# Substitutions in a minibinder against a STAS domain

A leucine, set in a helix just ahead of a run of lysines and an arginine, distinguishes the site studied here on a STAS domain-containing protein from Planctomycetota. The binder is a helical minibinder of 91 residues.

Target sequence: MGIQNWSEDVILVNLATEPDMGDELQTVIDLVAENTTQDVVVDFADTDIITSSSIAKLLKLRKVLCDNGRTLVFCSVSPKTRSIFSVTGLESVFDFMDDSFVALASLQLAN

Starting binder: DDEDDEEIIKLFEFLIELIKEIFKEFGDDKEEVKIILKIIVKHLIKRPPGVEAFIKFIRRFFENDDDDDDNDEILKFFEDVVDEMRKEDDD

This is the structural model for those sequences.
């Protein structure tokens, strides 16, 4: 199961590979639209490939969280996947951290 | 060269699909689409072969797809974003 309630205020997403990634992201979007008190960490450790559809859903997830004053952090992003964000101009749009431990710690300190 | 052209074509095809998916995902929130497209356009302006090459590519791509009315709206919206950003450069 890729979506975990790490705490009441944080969802950890162990991002599924394509083609399942988009449906998983839509589930997360729906969850944080309903529960507006949660931050999200998206862990890319298991995936090396991302489609334009999934990027659009990540942008939507970012927008929903931003509208609720919440934080979105990506972690464990491979150089290959990072390059896709770079060549599309979207690397500056998202916050990247090395791994889920660092990402989760950063969210706790911000509280 | 042929290898460089292939990479540019692949990037442009990915960007077209990304723009289509952004329109689909954000629906009627045209202001957010505009914000996202400005980020992409700003990136394209700074890098060879430039945003004008991308616009020409989109036009050719959509001419070959006569059945998709959404393509014309997407192209027009993208061109409007580029025109807005060009006015900023003229200052």
């Amino acid at each position: 199961m890729g979506i975990q309630n790490w705490s009441e205020d944080v969802i950890l997403v162990n991002l599924a590979t394509e083609p399942d990634m988009g449906d998983e992201l839509q589930t997360v979007i729906d969850l944080v639209a309903e529960n507006t008190t949660q931050d999200v960490v998206v862990d890319f450790a298991d995936t090396d490939i991302i489609t334009s559809s999934s990027i659009a859903k990540l942008l939507k997830l970012r927008k929903v969280l931003c509208d609720n004053g919440r934080t979105l952090v990506f972690c464990s992003v491979s150089p290959k996947t990072r390059s896709i964000f770079s060549v599309t101009g979207l690397e500056s749009v998202f916050d990247f951290m090395d791994d889920s431990f660092v990402a989760l710690a950063s969210l706790q300190l911000a509280n | 060269d042929d290898e460089d052209d292939e990479e540019i074509i692949k990037l442009f095809e990915f960007l077209i699909e990304l723009i289509k998916e952004i329109f689909k995902e954000f629906g009627d929130d045209k202001e957010e689409v505009k914000i996202i497209l400005k980020i992409i356009v700003k990136h394209l302006i700074k890098r060879p072969p430039g945003v004008e090459a991308f616009i020409k590519f989109i036009r050719r791509f959509f001419e070959n797809d006569d059945d998709d009315d959404d393509n014309d709206e997407i192209l027009k919206f993208f061109e409007d974003v580029v025109d807005e950003m060009r006015k900023e450069d003229d200052d």

All structures and effects described here come from comparing computer predictions, not from experiment. Each trial modifies the parent sequence, meaning the best design so far. Residues belong to the binder unless labelled as the target's.

## Trial 1: E21D, I39L

E21D with I39L leaves predicted binding essentially unchanged. On helix 1, the shorter D21 still lies against target S52 and S53 and adds hydrogen bonds to both. On helix 2, L39 meets target V93 as isoleucine did. The new bonds bring no evident gain, and neither substitution is kept.

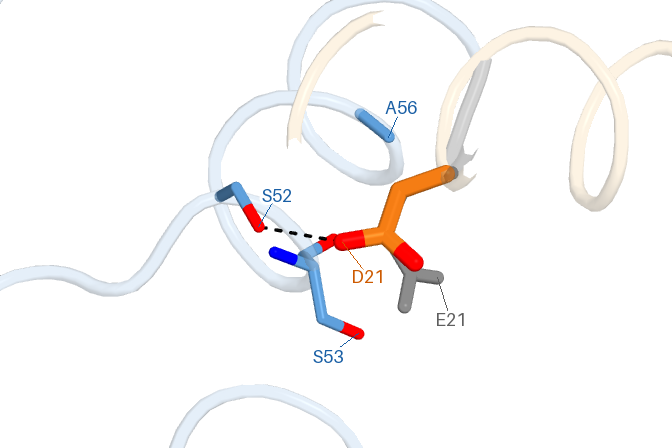
E21D beside target S52, S53 and A56, with the old side chain gray, the new one orange and target residues blue. The close-ups each come from a single predicted structure, whose polar contacts are dashed; the discussion ignores those that don't recur across predictions.

## Trial 2: F14V, E32D, I39F, I40L

Predicted binding is reduced by F14V, E32D, I39F and I40L. The F14 ring on helix 1 covers target T51, S52, I55, I84 and T88, whereas valine only grazes target S52. D32 retains the salt bridge to target K63, F39 stays on target V93, and position 40 remains marginal. Losing the ring is the likeliest cause.

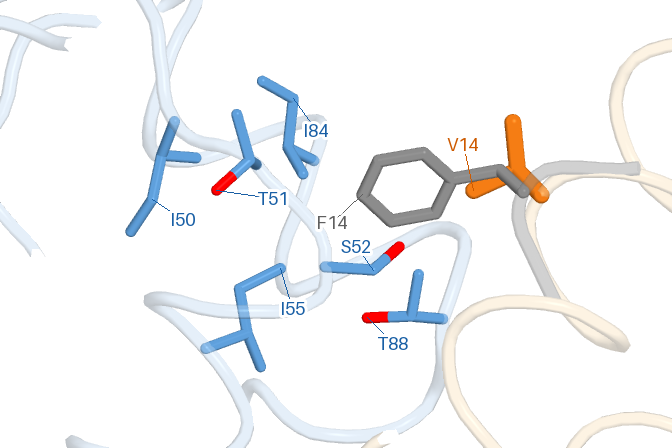
F14V among target T51, S52, I55, I84 and T88.

## Trial 3: K20R, H43S

With K20R and H43S, predicted binding holds about level, and the parent sequence stays. Position 20 has no lasting target contact. H43, on helix 2, hydrogen-bonds to the backbone of target S86 and V87, while serine only brushes that region, so the histidine seems dispensable.

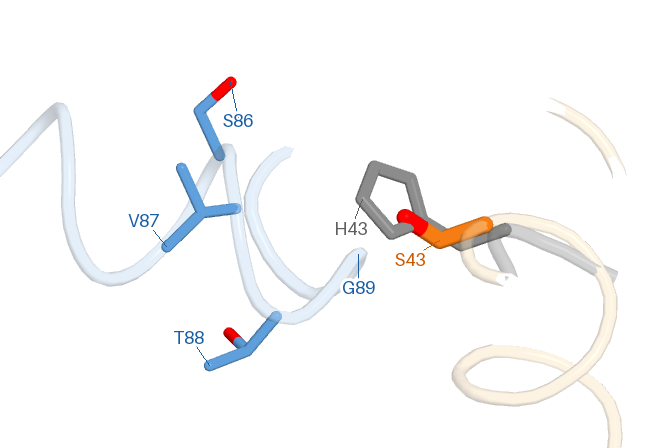
H43S near target S86, V87, T88 and G89.

## Trial 4: L11A, F26L, E32D, I40R

L11A, F26L, E32D and I40R sharply reduce predicted binding. A11 nearly loses target V87, L26 no longer reaches target K63, and D32 switches from target K63 to R62. R40 gains a hydrogen bond to the backbone of target V87, but I36 and I39 leave target L59 and V93. This widespread loss of nonpolar packing may explain the drop.

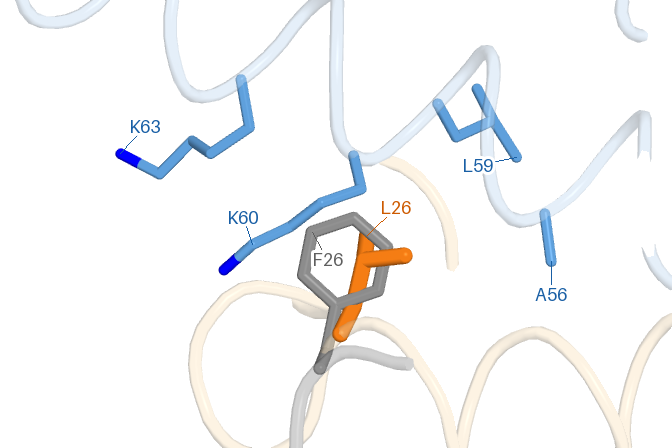
F26L beside target L59, K60 and K63.

## Trial 5: L11M, L18A, I36L, H43F

Predicted binding scarcely changes with L11M, L18A, I36L and H43F, and none is retained. M11 and L36 preserve the old contacts. A18 gives up most of leucine's packing against target S52, I55 and T88, and F43 keeps histidine's packing without its hydrogen bonds. New contacts from I39 and I40 to target L90 may compensate.

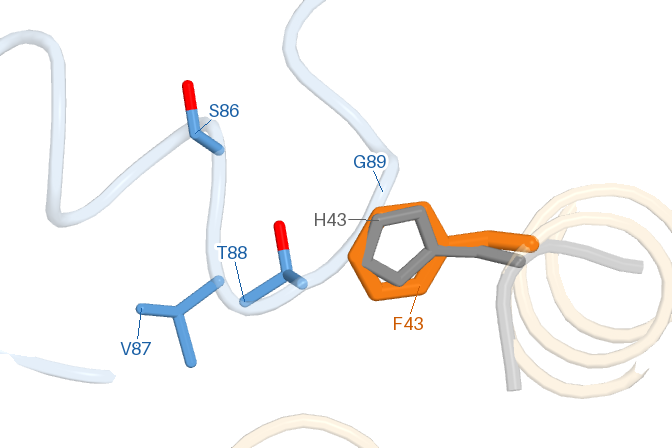
H43F against target V87, T88 and G89.

## Trial 6: I40A, H43F

Pairing I40A with H43F reduces predicted binding. F43 behaves as before, while A40 loses isoleucine's light touch on target T88 and L90. Perhaps I40 matters more once the histidine's hydrogen bonds are gone.

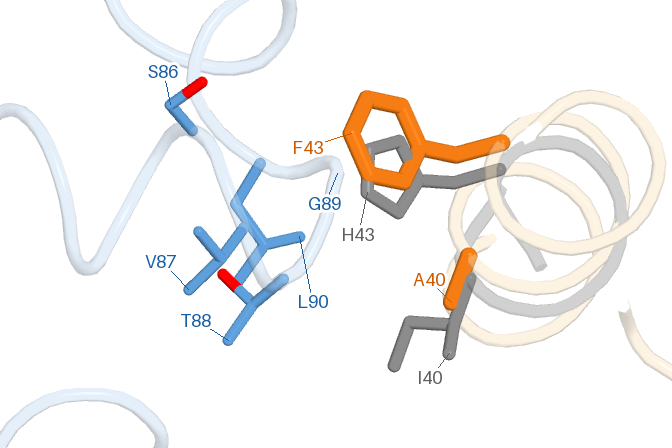
H43F and I40A near target V87, T88, G89 and L90.

## Trial 7: E17D, E25Q

E17D and E25Q make no appreciable difference to predicted binding and are set aside. Position 17 only skims target S52 either way. Q25, on helix 1, loses the salt bridge to target K57 and contact with target K60, yet still rests on target A56 and K57. Its charge therefore appears optional.

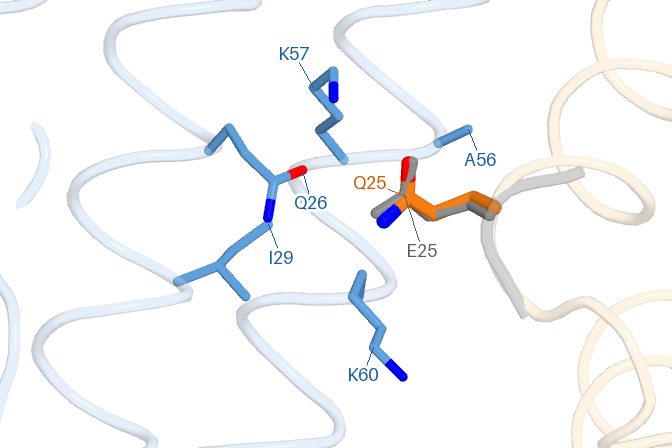
E25Q beside target A56, K57 and K60.

## Trial 8: E21D, I36Y, I39L, F61Y

E21D, I36Y, I39L and F61Y improve predicted binding, and all four enter the parent sequence. D21 again hydrogen-bonds to target S52 and S53, and L39 moves from target V93 to L90. Y36, on helix 2, keeps isoleucine's contact with target L59 and adds a hydrogen bond to target R62, with which E32 also forms a salt bridge. Position 61 lies on helix 3, without steady target contact.

Since E21D and I39L were neutral as a pair, the gain appears to need one or both tyrosines. Y36 is the more plausible, as a ring tipped with a hydroxyl suits a leucine beside an arginine.

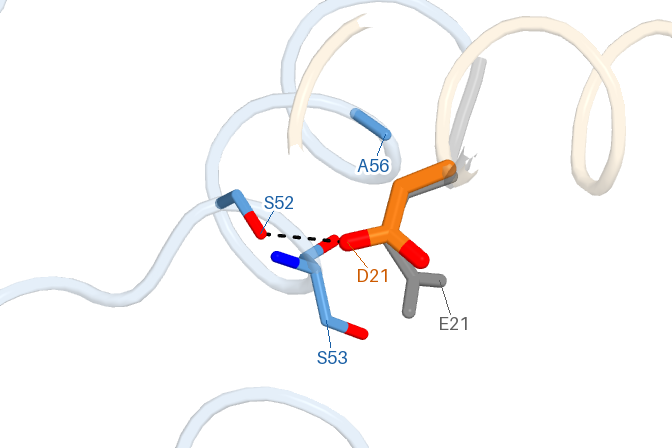
E21D beside target S52, S53 and A56.

## Trial 9: L11M, L18V, E32Y, I40L

Under L11M, L18V, E32Y and I40L, predicted binding is reduced. Positions 11 and 40 change little, but V18 loses target T88, and Y32 trades salt bridges with target R62 and K63 for a hydrogen bond to the arginine. Y36 leaves target L59 and R62, and L39 leaves target L90, suggesting that helix 2 sits less well.

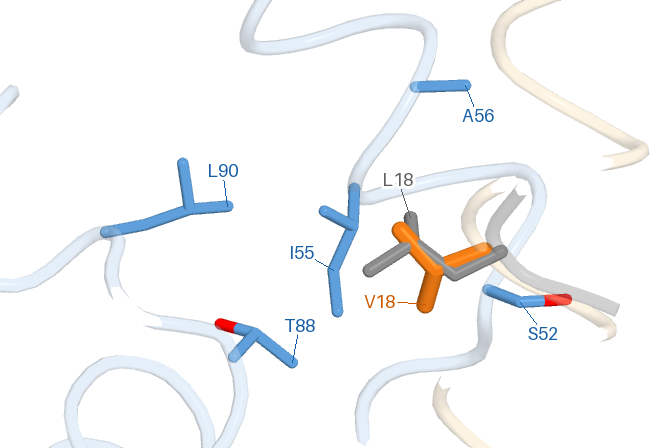
L18V near target S52, I55 and T88.

## Trial 10: L15R, E17D, K30P, A53D

The combination of L15R, E17D, K30P and A53D reduces predicted binding. On helix 1, R15 exchanges leucine's packing on target T88 for a hydrogen bond to the backbone of target V87. D17 remains peripheral. P30 and D53 make no steady target contact, though they could unsettle their helices. The contacts single out no cause.

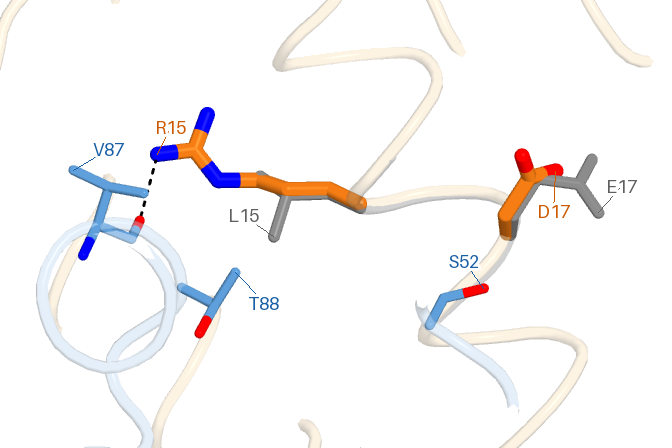
L15R and E17D near target S52, V87 and T88.

## Trial 11: L15Y, E25N, D29N, L39Q

Predicted binding falls with L15Y, E25N, D29N and L39Q. Y15 keeps target T88 and bonds to the backbone of target V87, while loop position 29 still only grazes target K63. The likelier costs are N25, which falls short of target K57, and polar Q39, which no longer sits firmly on target L90.

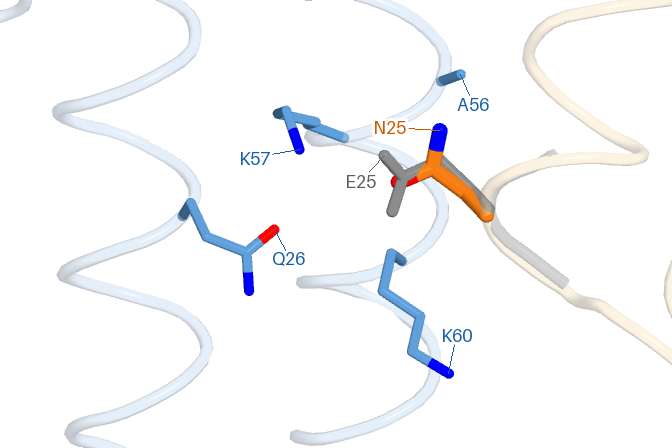
E25N near target A56, K57 and K60.

## Trial 12: L15D, H43S

L15D with H43S improves predicted binding, and both join the parent sequence. D15 largely withdraws from target T88, and S43 sheds histidine's packing but keeps a hydrogen bond to the backbone of target V87. R47, in a loop, now bonds to that backbone too, and L18 reaches target L90. Smaller side chains may let the binder settle closer. H43S was neutral in trial 3, so the gain probably depends on L15D or on the substitutions adopted since.

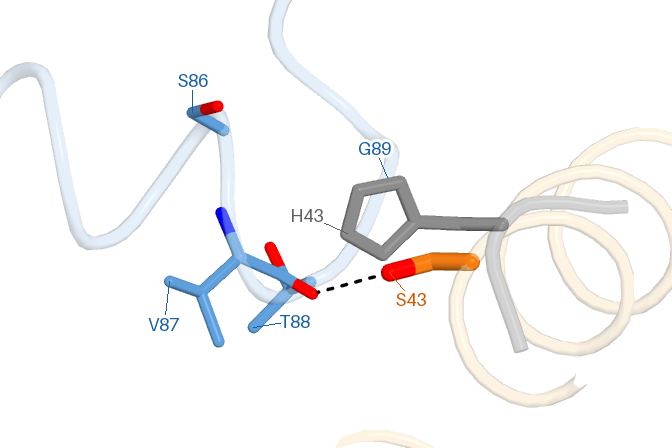
H43S beside target S86, V87, T88 and G89.

## Trial 13: F14M, E25S, S43A, R47K

Together, F14M, E25S, S43A and R47K reduce predicted binding. Flexible M14 makes only glancing contacts where the ring lay, S25 loses target K57, and neither A43 nor K47 hydrogen-bonds to target V87. Any of these losses could contribute.

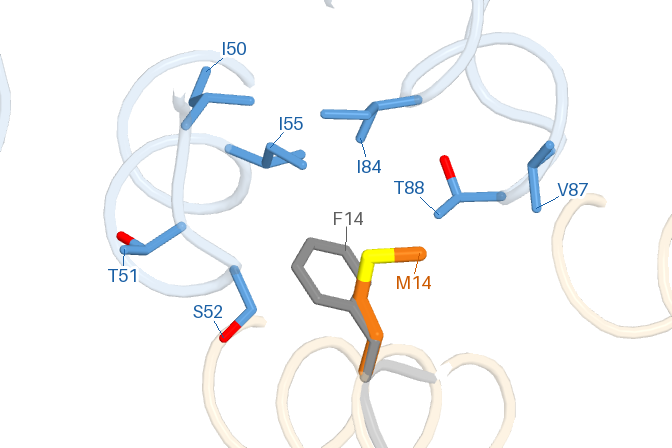
F14M among target T51, S52, I55, I84 and T88.

## Trial 14: D21S, E32K

A large reduction in predicted binding follows D21S and E32K. S21 loses the hydrogen bonds to target S52 and S53 and instead brushes target K80 and I84, implying that the binder has shifted. K32 loses the salt bridge to target K63 and all steady contact, plausibly because like charges repel.

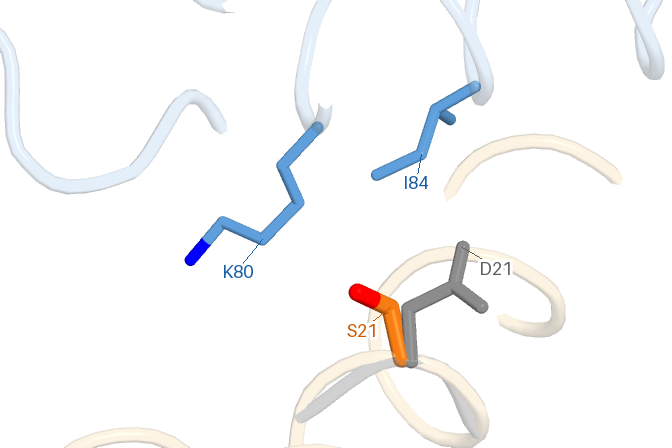
D21S near target K80 and I84, with the old binder laid onto the new pose.

## Trial 15: L18M, E25D

L18M and E25D leave predicted binding reduced. M18 swaps target T88 for A56 while keeping its other partners. D25 retains the charge but loses the salt bridge to target K57 and most of its packing. Given that glutamine was tolerated, length seems more important than charge here.

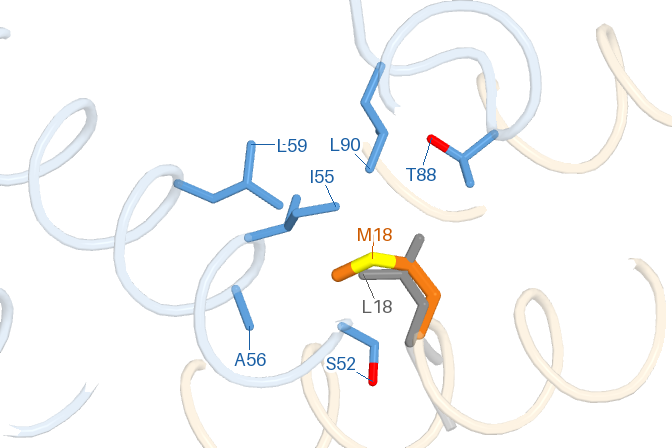
L18M among target S52, I55, A56, T88 and L90.

## Trial 16: E17D, Y36H, L39K, R47Y

Predicted binding is reduced with E17D, Y36H, L39K and R47Y. D17 stays marginal and H36 still meets target L59. K39 brings a charge to nonpolar target L90 and V93, Y47 loses the hydrogen bond to target V87, and L18 slips off target L90. The changes at 39 and 47 are the likelier causes.

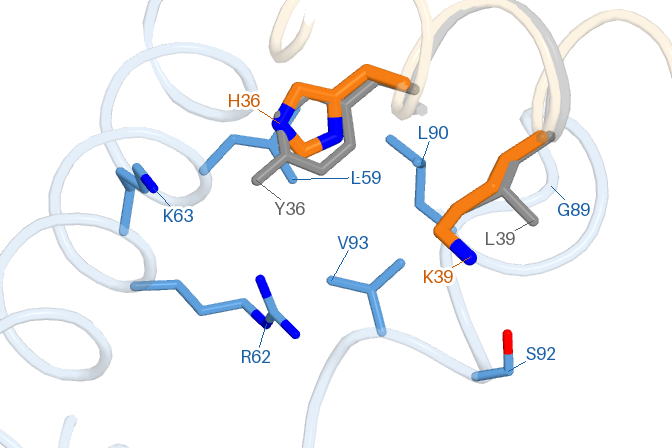
L39K and Y36H near target L59, R62, L90 and V93.

## The resulting design

The best design comes from trial 12 and carries L15D, E21D, I36Y, I39L, H43S and F61Y. Its predicted binding is improved over the start, and its interface is modelled with confidence.

Final binder: DDEDDEEIIKLFEFDIELIKDIFKEFGDDKEEVKIYLKLIVKSLIKRPPGVEAFIKFIRRYFENDDDDDDNDEILKFFEDVVDEMRKEDDD

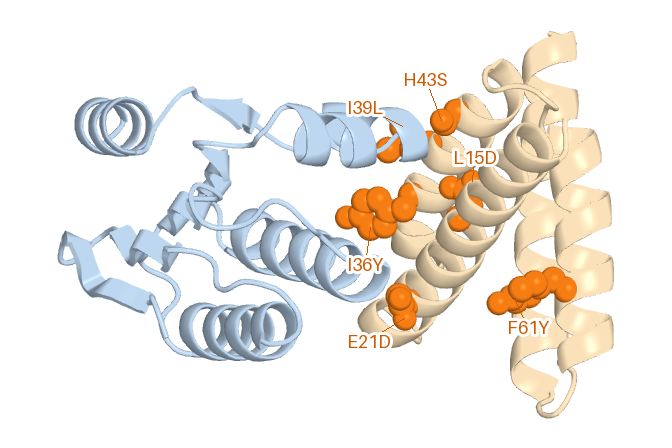
The final complex, with the target pale blue, the binder pale orange and side chains that differ from the start as orange spheres.

## What the target asks of a binder

The predictions favor a nonpolar core: F14 and L18 over target I55 and T88, I22, F26 and Y36 around target L59, and L39 on target L90. The hydrogen bond from Y36 to target R62 does not persist in the final model.

At the edges, they favor an acid at 21 for target S52 and S53, a long glutamate or glutamine at 25 for target K57, and glutamate at 32 for target K63. Near the backbone of target V87, they favor the hydrogen-bond donors S43 and R47, accompanied by a small D15.

They weigh against removing the ring at 14, shortening 25, replacing the glutamate at 32 (particularly with lysine), or making 39 polar. Because every trial combines substitutions, these preferences remain inferences.